User: The target is a CheW-like domain-containing protein from Vibrio.

Target sequence: MKQLIAQGKDVSHIDGHSRQYLTFSVAHQVMAISILDVKEIIELSDMTRVPMTSQEIRGVINLRGNVVPVVDLPFRLLGTPAKLSKRSCIVFVETEHNEEHNLVGMMVDNVREILDIADQQLQSPPEFGTDIANEYIHHMARYDEDFITLLNINRVLTLEEISQHQSALEHLPEVVHA

Starting minibinder: MRYSMELQPRFDEREGEVIVLVAGYREDDDGRRELRSAMNLDPSDTLDSVIERLEENGRDEFIEVFEENWDEVRRELQ

In silico complex, binder last:
């Protein structure tokens, strides 16, 4: 049992007996990712707009010397551009592709909380009939009266997947890289 | 306005080291907490590096709570 308490501020240590997820809002739906993938959350800030062909990449941001692409997550998942507000945040996550790790920002409408979700609350995603492509869903979690969509960020945020929204052109071998 | 943090240490199998997710909350007038900041720290992080990140992230309000509790954060990183 560990708890840090600052004067006028509270610090606590959470017991590690359950899997923990960062929850956030995307187009009025609650979604989550494993807290292990979260690197950092920042308030929405000015981004350098890059002349990109894809609407899914909102821009890039310089995070301590690294140029990090920021994905419009509502648009990537649901085709609805992010609605900017005072609650908008960028969640930086580390993804893995071919044993390479990449830092990617996700623009979300609002961060919510960190939840402990027991494995018995997890359910397989529906085989079809969701608004979100099934490959982007890791599990569904029952929580109160609702379900939380646990995203498969390695499928949602792979740089290859994002860049390959030009993927209709991949039928041409040795496609020129942008 | 009250600010707090929660520490969630984990072992990073890939790097063979402990990392700590620090979640920063702001407490409103009703006593409800809003998650406002989160960052993963590893053993190479120092108080100075954390303060710099907080400033860059627009989260200056959490600097004091890190300053006051750095010894515990550092302990969790070891």
């Amino acid at each position: 049992m560990k708890q840090l308490i600052a004067q006028g501020k509270d610090v606590s240590h959470i017991d590690g007996h359950s899997r923990q997820y960062l929850t956030f809002s995307v187009a009025h739906q609650v979604m989550a990712i494993s807290i292990l993938d979260v690197k950092e959350i920042i308030e929405l800030s000015d981004m350098t707009r890059v002349p990109m062909t894809s609407q899914e990449i909102r821009g890039v941001i310089n995070l301590r010397g690294n140029v990090v692409p920021v994905v419009d997550l509502p648009f990537r998942l649901l085709g609805t551009p992010a609605k900017l507000s005072k609650r908008s945040c960028i969640v930086f996550v580390e993804t893995e592709h071919n044993e390479e790790h990449n830092l990617v920002g996700m623009m979300v409408d609002n961060v919510r909380e960190i939840l402990d979700i027991a494995d018995q609350q997890l359910q397989s995603p529906p085989e079809f009939g969701t608004d979100i492509a099934n490959e982007y869903i890791h599990h569904m979690a029952r929580y109160d009266e609702d379900f939380i969509t646990l995203l498969n960020i390695n499928r949602v945020l792979t740089l290859e997947e994002i860049s390959q929204h030009q993927s209709a052109l991949e039928h041409l071998p040795e496609v020129v890289h942008a | 306005m009250r600010y707090s943090m929660e520490l969630q240490p984990r072992f990073d199998e890939r790097e063979g080291e402990v990392i700590v997710l620090v979640a920063g909350y702001r407490e409103d007038d009703d006593g409800r907490r809003e998650l406002r900041s989160a960052m993963n720290l590893d053993p190479s992080d120092t108080l100075d590096s954390v303060i710099e990140r907080l400033e860059e992230n627009g989260r200056d309000e959490f600097i004091e709570v890190f300053e006051e509790n750095w010894d515990e954060v550092r302990r969790e990183l070891q």

All structures and binding effects here are computed estimates, untested by experiment.

The first edit is E34R. The binder's Glu34, on strand 3, only grazes the target's Arg87. Is this a gain or a loss for binding?

Reply: Seemingly neither; the prediction is a wash, so the starting design remains the current lead. The binder shifts and Arg34 rests against Arg87, where added contact may offset the repulsion between like charges.

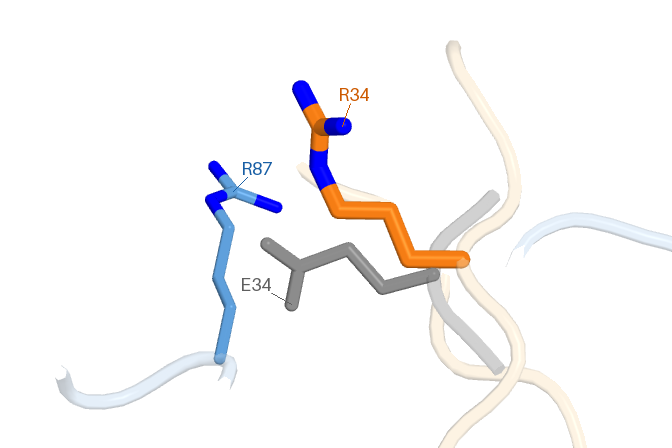
E34R beside target Arg87, with the old binder laid onto the new pose: old side chain gray, new one orange, target residues blue. Only one of the repeated predictions is pictured each time, with dashes for its possible hydrogen bonds; the discussion ignores those that don't recur across predictions.

User: The binder's Leu35, also on strand 3, lies against target Glu113. Does L35M hurt or help?

Reply: It helps greatly in the prediction, and this mutant becomes the current lead. In a shifted pose, Met35 touches target Leu22, Val111, Glu113 and Ile114, while binder Arg36 gains a hydrogen bond to Arg87's backbone. Flexible methionine probably reaches a hydrophobic patch that leucine misses.

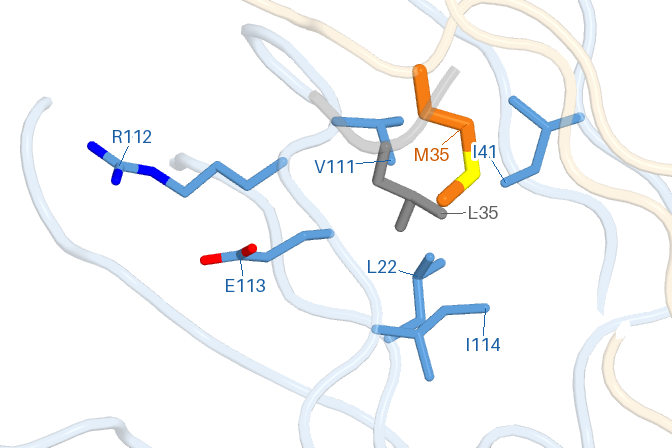
L35M with target Leu22, Ile41 and Val111 through Ile114.

User: The binder's Ser37, further along that strand, brushes target Ile41. Is S37G predicted to improve on the current lead?

Reply: No, it is a large predicted step backward. Gly37 still brushes Ile41, but the pose moves and binder Asn57 loses target Ile42. Glycine's flexibility may unsettle the strand.

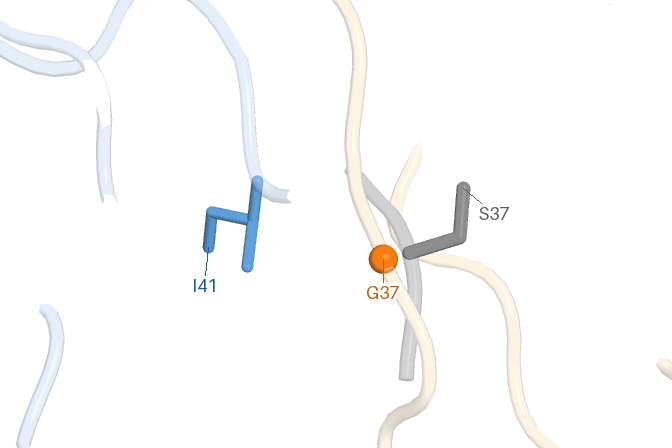
S37G with target Ile41.

User: In the current lead, the binder's Glu34 rests on target Arg87 and forms a salt bridge with it. Does E34R now tighten or loosen binding?

Reply: It loosens it greatly, by the look of the prediction, and no reliable pose emerges. Replacing attraction with repulsion may matter more now that the salt bridge exists.

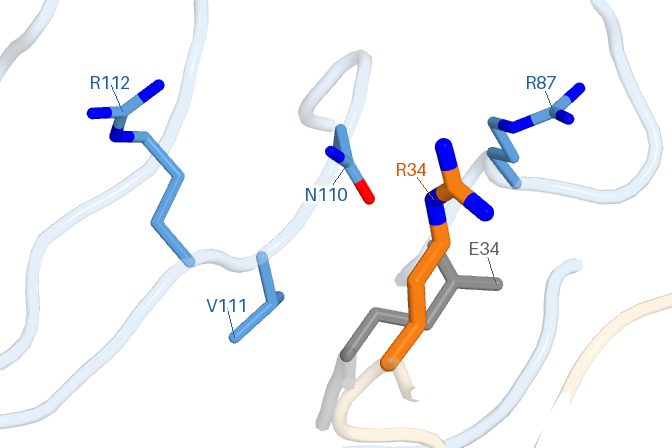
E34R with target Arg87, Asn110, Val111 and Arg112.

User: The binder's Gly58 sits in a loop with no consistent target contact. Does G58L damage binding?

Reply: It does; predicted binding suffers badly. Leu58 makes no consistent contact either, so contacts don't explain it. The loop may need a backbone shape that glycine adopts more easily.

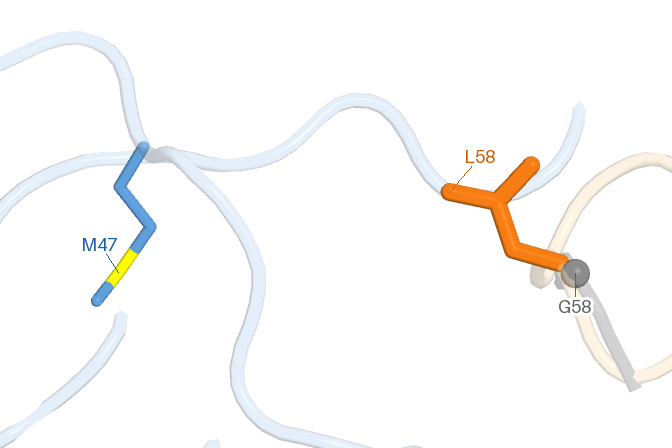
G58L with target Met47.

User: Suppose S37Y replaces the binder serine that brushes target Ile41. Is that an upgrade?

Reply: No, a steep predicted downgrade. Tyr37 only skims target Glu40, Ile41 and Ile42, and binder Arg36 no longer rests on Arg87. Since glycine also fares poorly, the position may need a small side chain without extra backbone freedom.

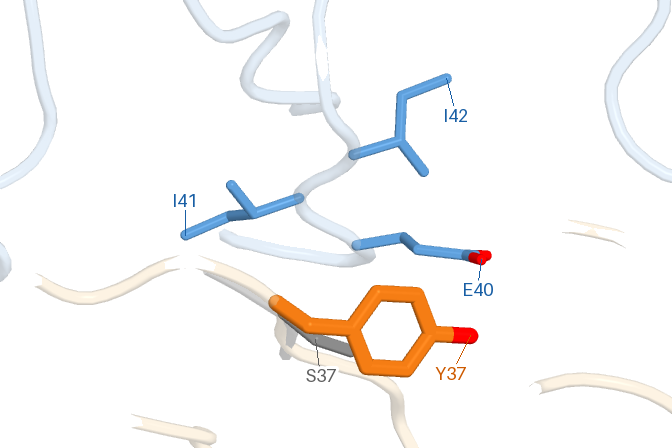
S37Y with target Glu40, Ile41 and Ile42.

User: Next come R36I, A38R, R53D and E68N together. Binder Arg36 forms a salt bridge with target Glu43 and hydrogen bonds to the backbone of Lys86 and Arg87. Binder Ala38 pairs backbones with target Ile41. On the binder's helices, Arg53 bridges to target Glu40 and lies against Arg64, while Glu68 has no regular partner. Gain or loss?

Reply: A heavy predicted loss, with no trustworthy pose. Isoleucine cannot make Arg36's side-chain bonds, Arg38 may crowd the strand pairing, and Asp53 may repel Glu40. None can be blamed individually.

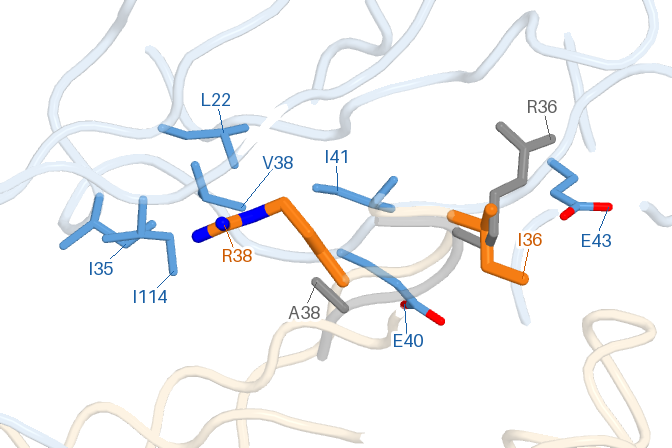
R36I and A38R, with the mutant laid onto the earlier pose, near target Leu22, Ile35, Val38, Glu40, Ile41, Glu43 and Ile114.

User: Another mutant combines R36Q, N57R, R59W and N69Q. Binder Arg36 holds target Glu43, Lys86 and Arg87; Asn57 hydrogen bonds to target Glu40 and touches Ile42; Arg59 bridges to target Glu43; Asn69 has no lasting contact. Does this hurt or help?

Reply: It hurts predicted binding severely. The pose moves, and Gln36 merely skims target Ile41, Ile42 and Glu43. Arg57 and Trp59 lie on Ile42, Arg57 also bonds to target Ala178's backbone, and Gln69 stays unengaged. Losing the salt bridges to Glu43 is a plausible cause, though nothing isolates it.

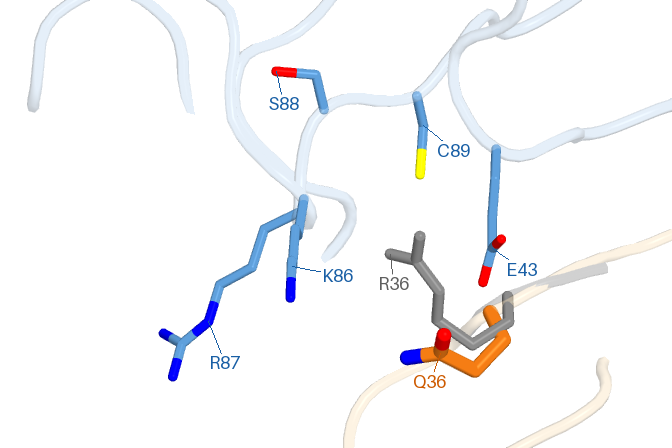
R36Q with target Glu43 and Lys86 through Cys89.

User: Consider S4L, E34A, A38F and E68R. Binder Ser4 touches target Gln3, Glu34 bridges to target Arg87, Ala38 pairs with target Ile41, and Glu68 has no regular partner. Is this an improvement on the current lead?

Reply: No, a big predicted step backward, without a dependable pose. Phe38 may be too bulky for the paired strands, and Ala34 cannot form a salt bridge, but the effects cannot be separated.

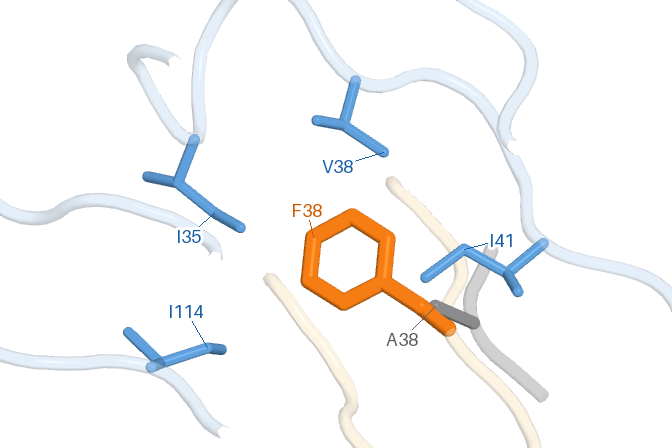
A38F with target Ile35, Val38, Ile41 and Ile114.

User: Now take Q8H, M35I, V65I and E68F. Binder Gln8, on strand 1, hydrogen bonds to target Gln20 and touches Ile114. Met35 lies on target Leu22, Val111, Glu113 and Ile114. Binder Val65 and Glu68, on helix 2, have no consistent contacts. Is binding tightened or loosened?

Reply: Tightened, by the look of the prediction, and this becomes the current lead. Binder Ile35 lies along target Val111 through Ile114, forming backbone hydrogen bonds with Val111 and Arg112. His8 keeps the old contacts and adds the target's Ile35. Ile65 grazes target Gln7, while Phe68 stays unengaged.

Elsewhere, binder Arg10 and Tyr25 bond to the backbone of target Leu36 and Ile114, respectively, and binder Leu21 reaches target Val38. Beta-branched isoleucine favors strands and may steady the pairing, but no edit earns sole credit.

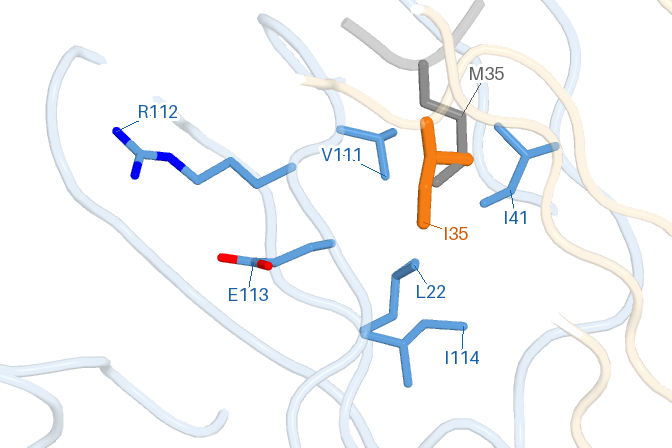
M35I with target Leu22, Ile41 and Val111 through Ile114.

User: Binder Glu34 still bridges to target Arg87 in this lead. Does E34R damage binding here?

Reply: It doesn't; predicted binding is stable, and the current lead stays. Arg34 touches target Arg87 and Asn110, and binder Ile35 loses its backbone bond to Val111. Binder Asp28 and Asp30 now form salt bridges with Arg87, which may explain why the charge reversal is tolerated this time.

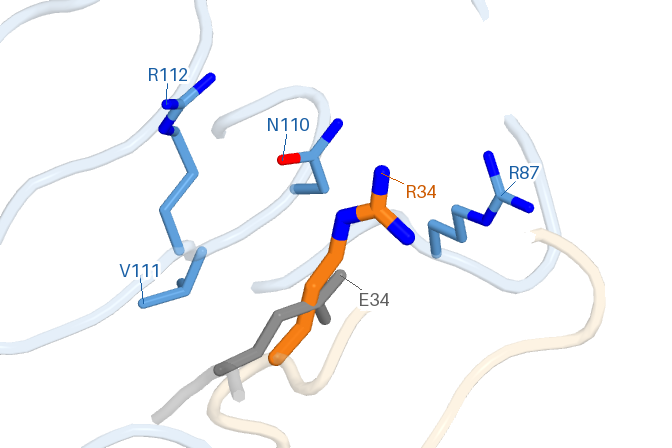
E34R with target Arg87, Asn110, Val111 and Arg112.

User: Suppose L21F, E27D, I35L and R53M go in. On binder strand 2, Leu21 touches target Ile35 and Val38, while Glu27 has no regular partner. Binder Ile35 pairs with target Val111 and Arg112, and Arg53 bridges to target Glu40 beside Arg64. Is that an upgrade?

Reply: No, a large predicted downgrade. Leu35 keeps only a touch on Val111, without the backbone bonds, and Met53 keeps Arg64 but loses the salt bridge. Phe21 trades target Ile35 for Ile114, and Asp27 stays unengaged. The lost strand pairing and charge pairing may both contribute.

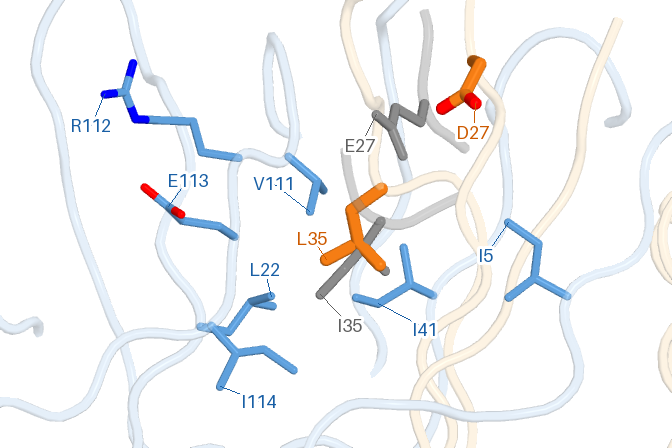
I35L and E27D with target Ile5, Leu22, Ile41 and Val111 through Ile114.

User: Binder Leu21 rests on target Ile35 and Val38. Is L21V alone a gain or a loss?

Reply: A clear predicted loss. The pose shifts, and Val21 loses Val38 and only grazes target Ile35. Valine is probably too short to cover this hydrophobic surface.

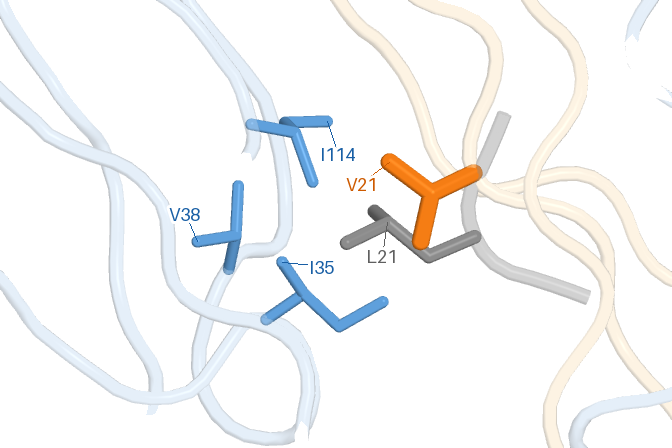
L21V with target Ile35, Val38 and Ile114.

User: Binder Glu64, on helix 2, forms a salt bridge with target Lys2. Does E64A hurt or help?

Reply: Neither, in the prediction, so the current lead stands. The pose shifts and Ala64 has no consistent contact, suggesting that this bridge to the target's N-terminus contributes little.

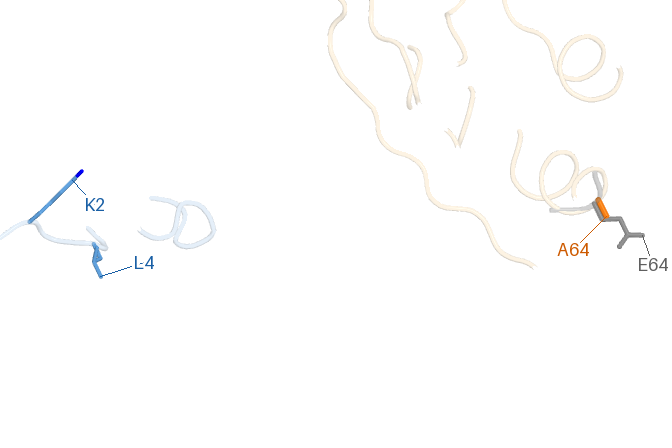
E64A with target Lys2 and Leu4.

User: Next are M1F, S4I, A38I and E76Q. Binder Met1 grazes target Met1 and Leu4, Ser4 now has no regular partner, Ala38 pairs with target Ile41, and Glu76 bridges to target Lys9. Is this an improvement on the current lead?

Reply: No, a major predicted step backward. Ile38 keeps the pairing and adds target Leu22, Val38 and Glu40, yet binder Arg10, Ile35 and Arg36 lose bonds to the backbone of target Leu36, Val111 and Lys86, respectively. Phe1 and Gln76 lose their contacts, and Ile4 skims target Gln3. Bulk at 38 may displace neighboring contacts, though the other edits could contribute.

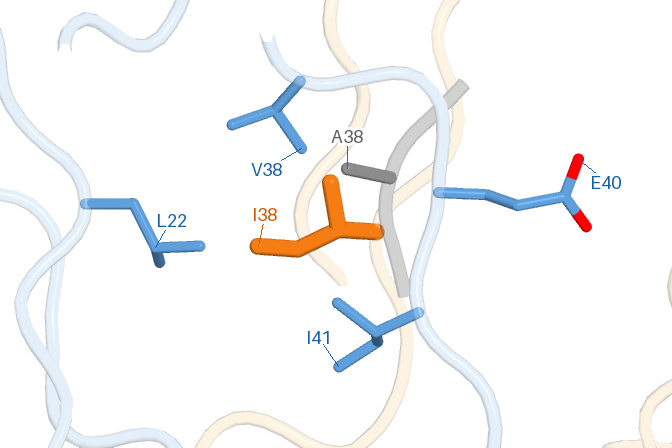
A38I with target Leu22, Val38, Glu40 and Ile41.

User: Take G16E, I19S, I35L and F68E. Binder Ile35 pairs with target Val111 and Arg112 and touches Glu113 and Ile114. Binder Gly16 and Ile19, on strand 2, and Phe68 have no consistent contacts. Tightened or loosened?

Reply: Much loosened, by the look of the prediction. Leu35 loses the backbone bonds and Ile114, and the other new residues stay unengaged. Binder Arg14 also loses its bridge to target Glu94, and Leu21 loses Val38. Leucine again seems a poor fit at 35, though the strand 2 edits might also disturb the fold.

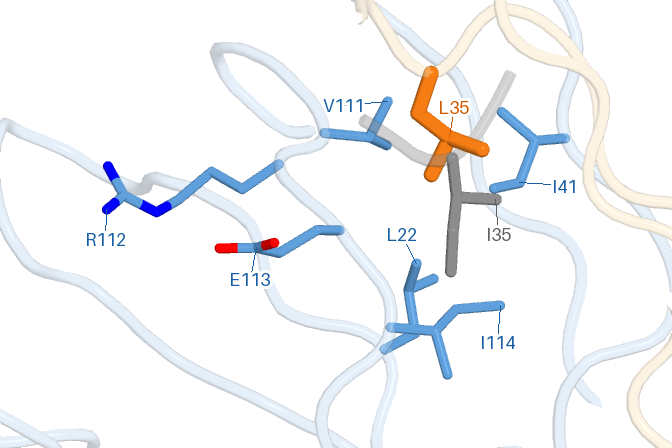
I35L with target Leu22, Ile41 and Val111 through Ile114.

User: Binder Glu72, on helix 2, has no regular target partner. Does E72A damage binding?

Reply: It doesn't; predicted binding holds, and the current lead is kept. Ala72 is equally unengaged, and alanine generally suits helices.

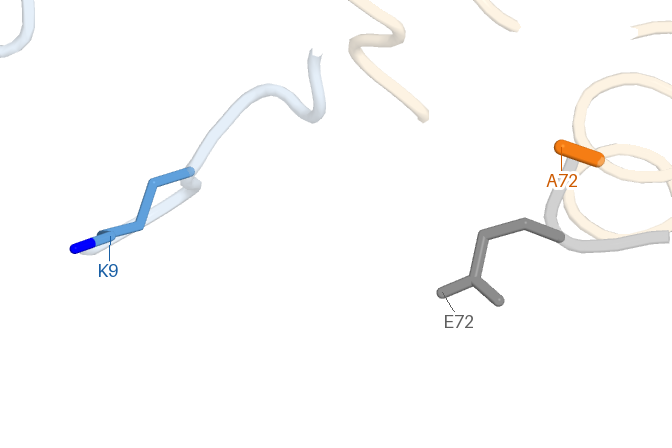
E72A with target Lys9.

User: Binder Phe68, on the same helix, makes no lasting target contact. Would F68M be an upgrade?

Reply: No, the prediction is more of a wash, so the edit is not kept. Met68 makes no lasting contact either, suggesting the aromatic ring is dispensable.

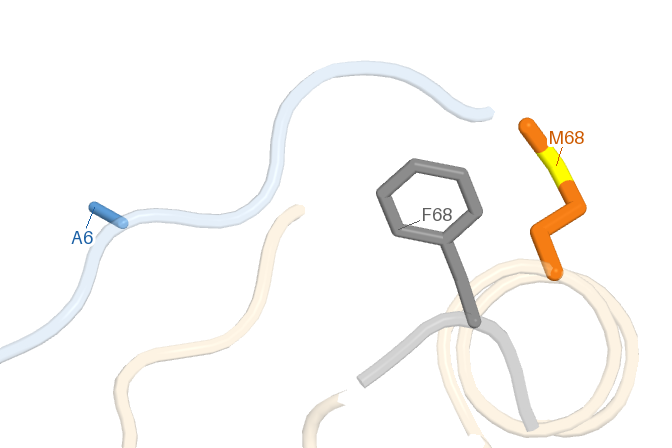
F68M with target Ala6.

User: Which design is best overall?

Reply: The current lead, carrying Q8H, L35I, V65I and E68F relative to the start. It is predicted to bind far better than the starting design, with a confidently modeled interface.

Final sequence: MRYSMELHPRFDEREGEVIVLVAGYREDDDGRREIRSAMNLDPSDTLDSVIERLEENGRDEFIEIFEFNWDEVRRELQ

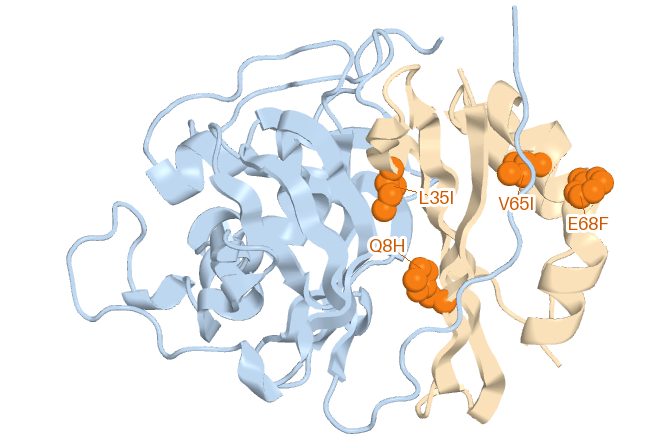
The final complex, with the target pale blue, the binder pale orange and side chains that differ from the start as orange spheres.

User: What does this target want from a binder?

Reply: The predictions favor a strand that pairs backbones with the target, through binder Ala38 and Asn40 at target Ile41 and Lys39, and binder Ile35 at target Val111 and Arg112. Position 35 does best with a hydrophobic side chain reaching target Ile114: methionine beats leucine, and isoleucine appears in the best combination. Binder Leu21 supplies the reach to cover target Ile35 and Val38.

Around that core, the favored designs keep binder Arg53 and Asn57 facing target Glu40, Arg59 facing Glu43, and Arg36 bonding to the backbone of Lys86 and Arg87, though these change only in combinations. Target Arg87 seems to prefer an acidic partner, either binder Glu34 or nearby aspartates.

Binder positions 64, 68 and 72 tolerate the single edits tried. The predictions argue against shortening Leu21, swapping Ser37 for glycine or tyrosine, putting leucine at Gly58 and, less certainly, enlarging Ala38.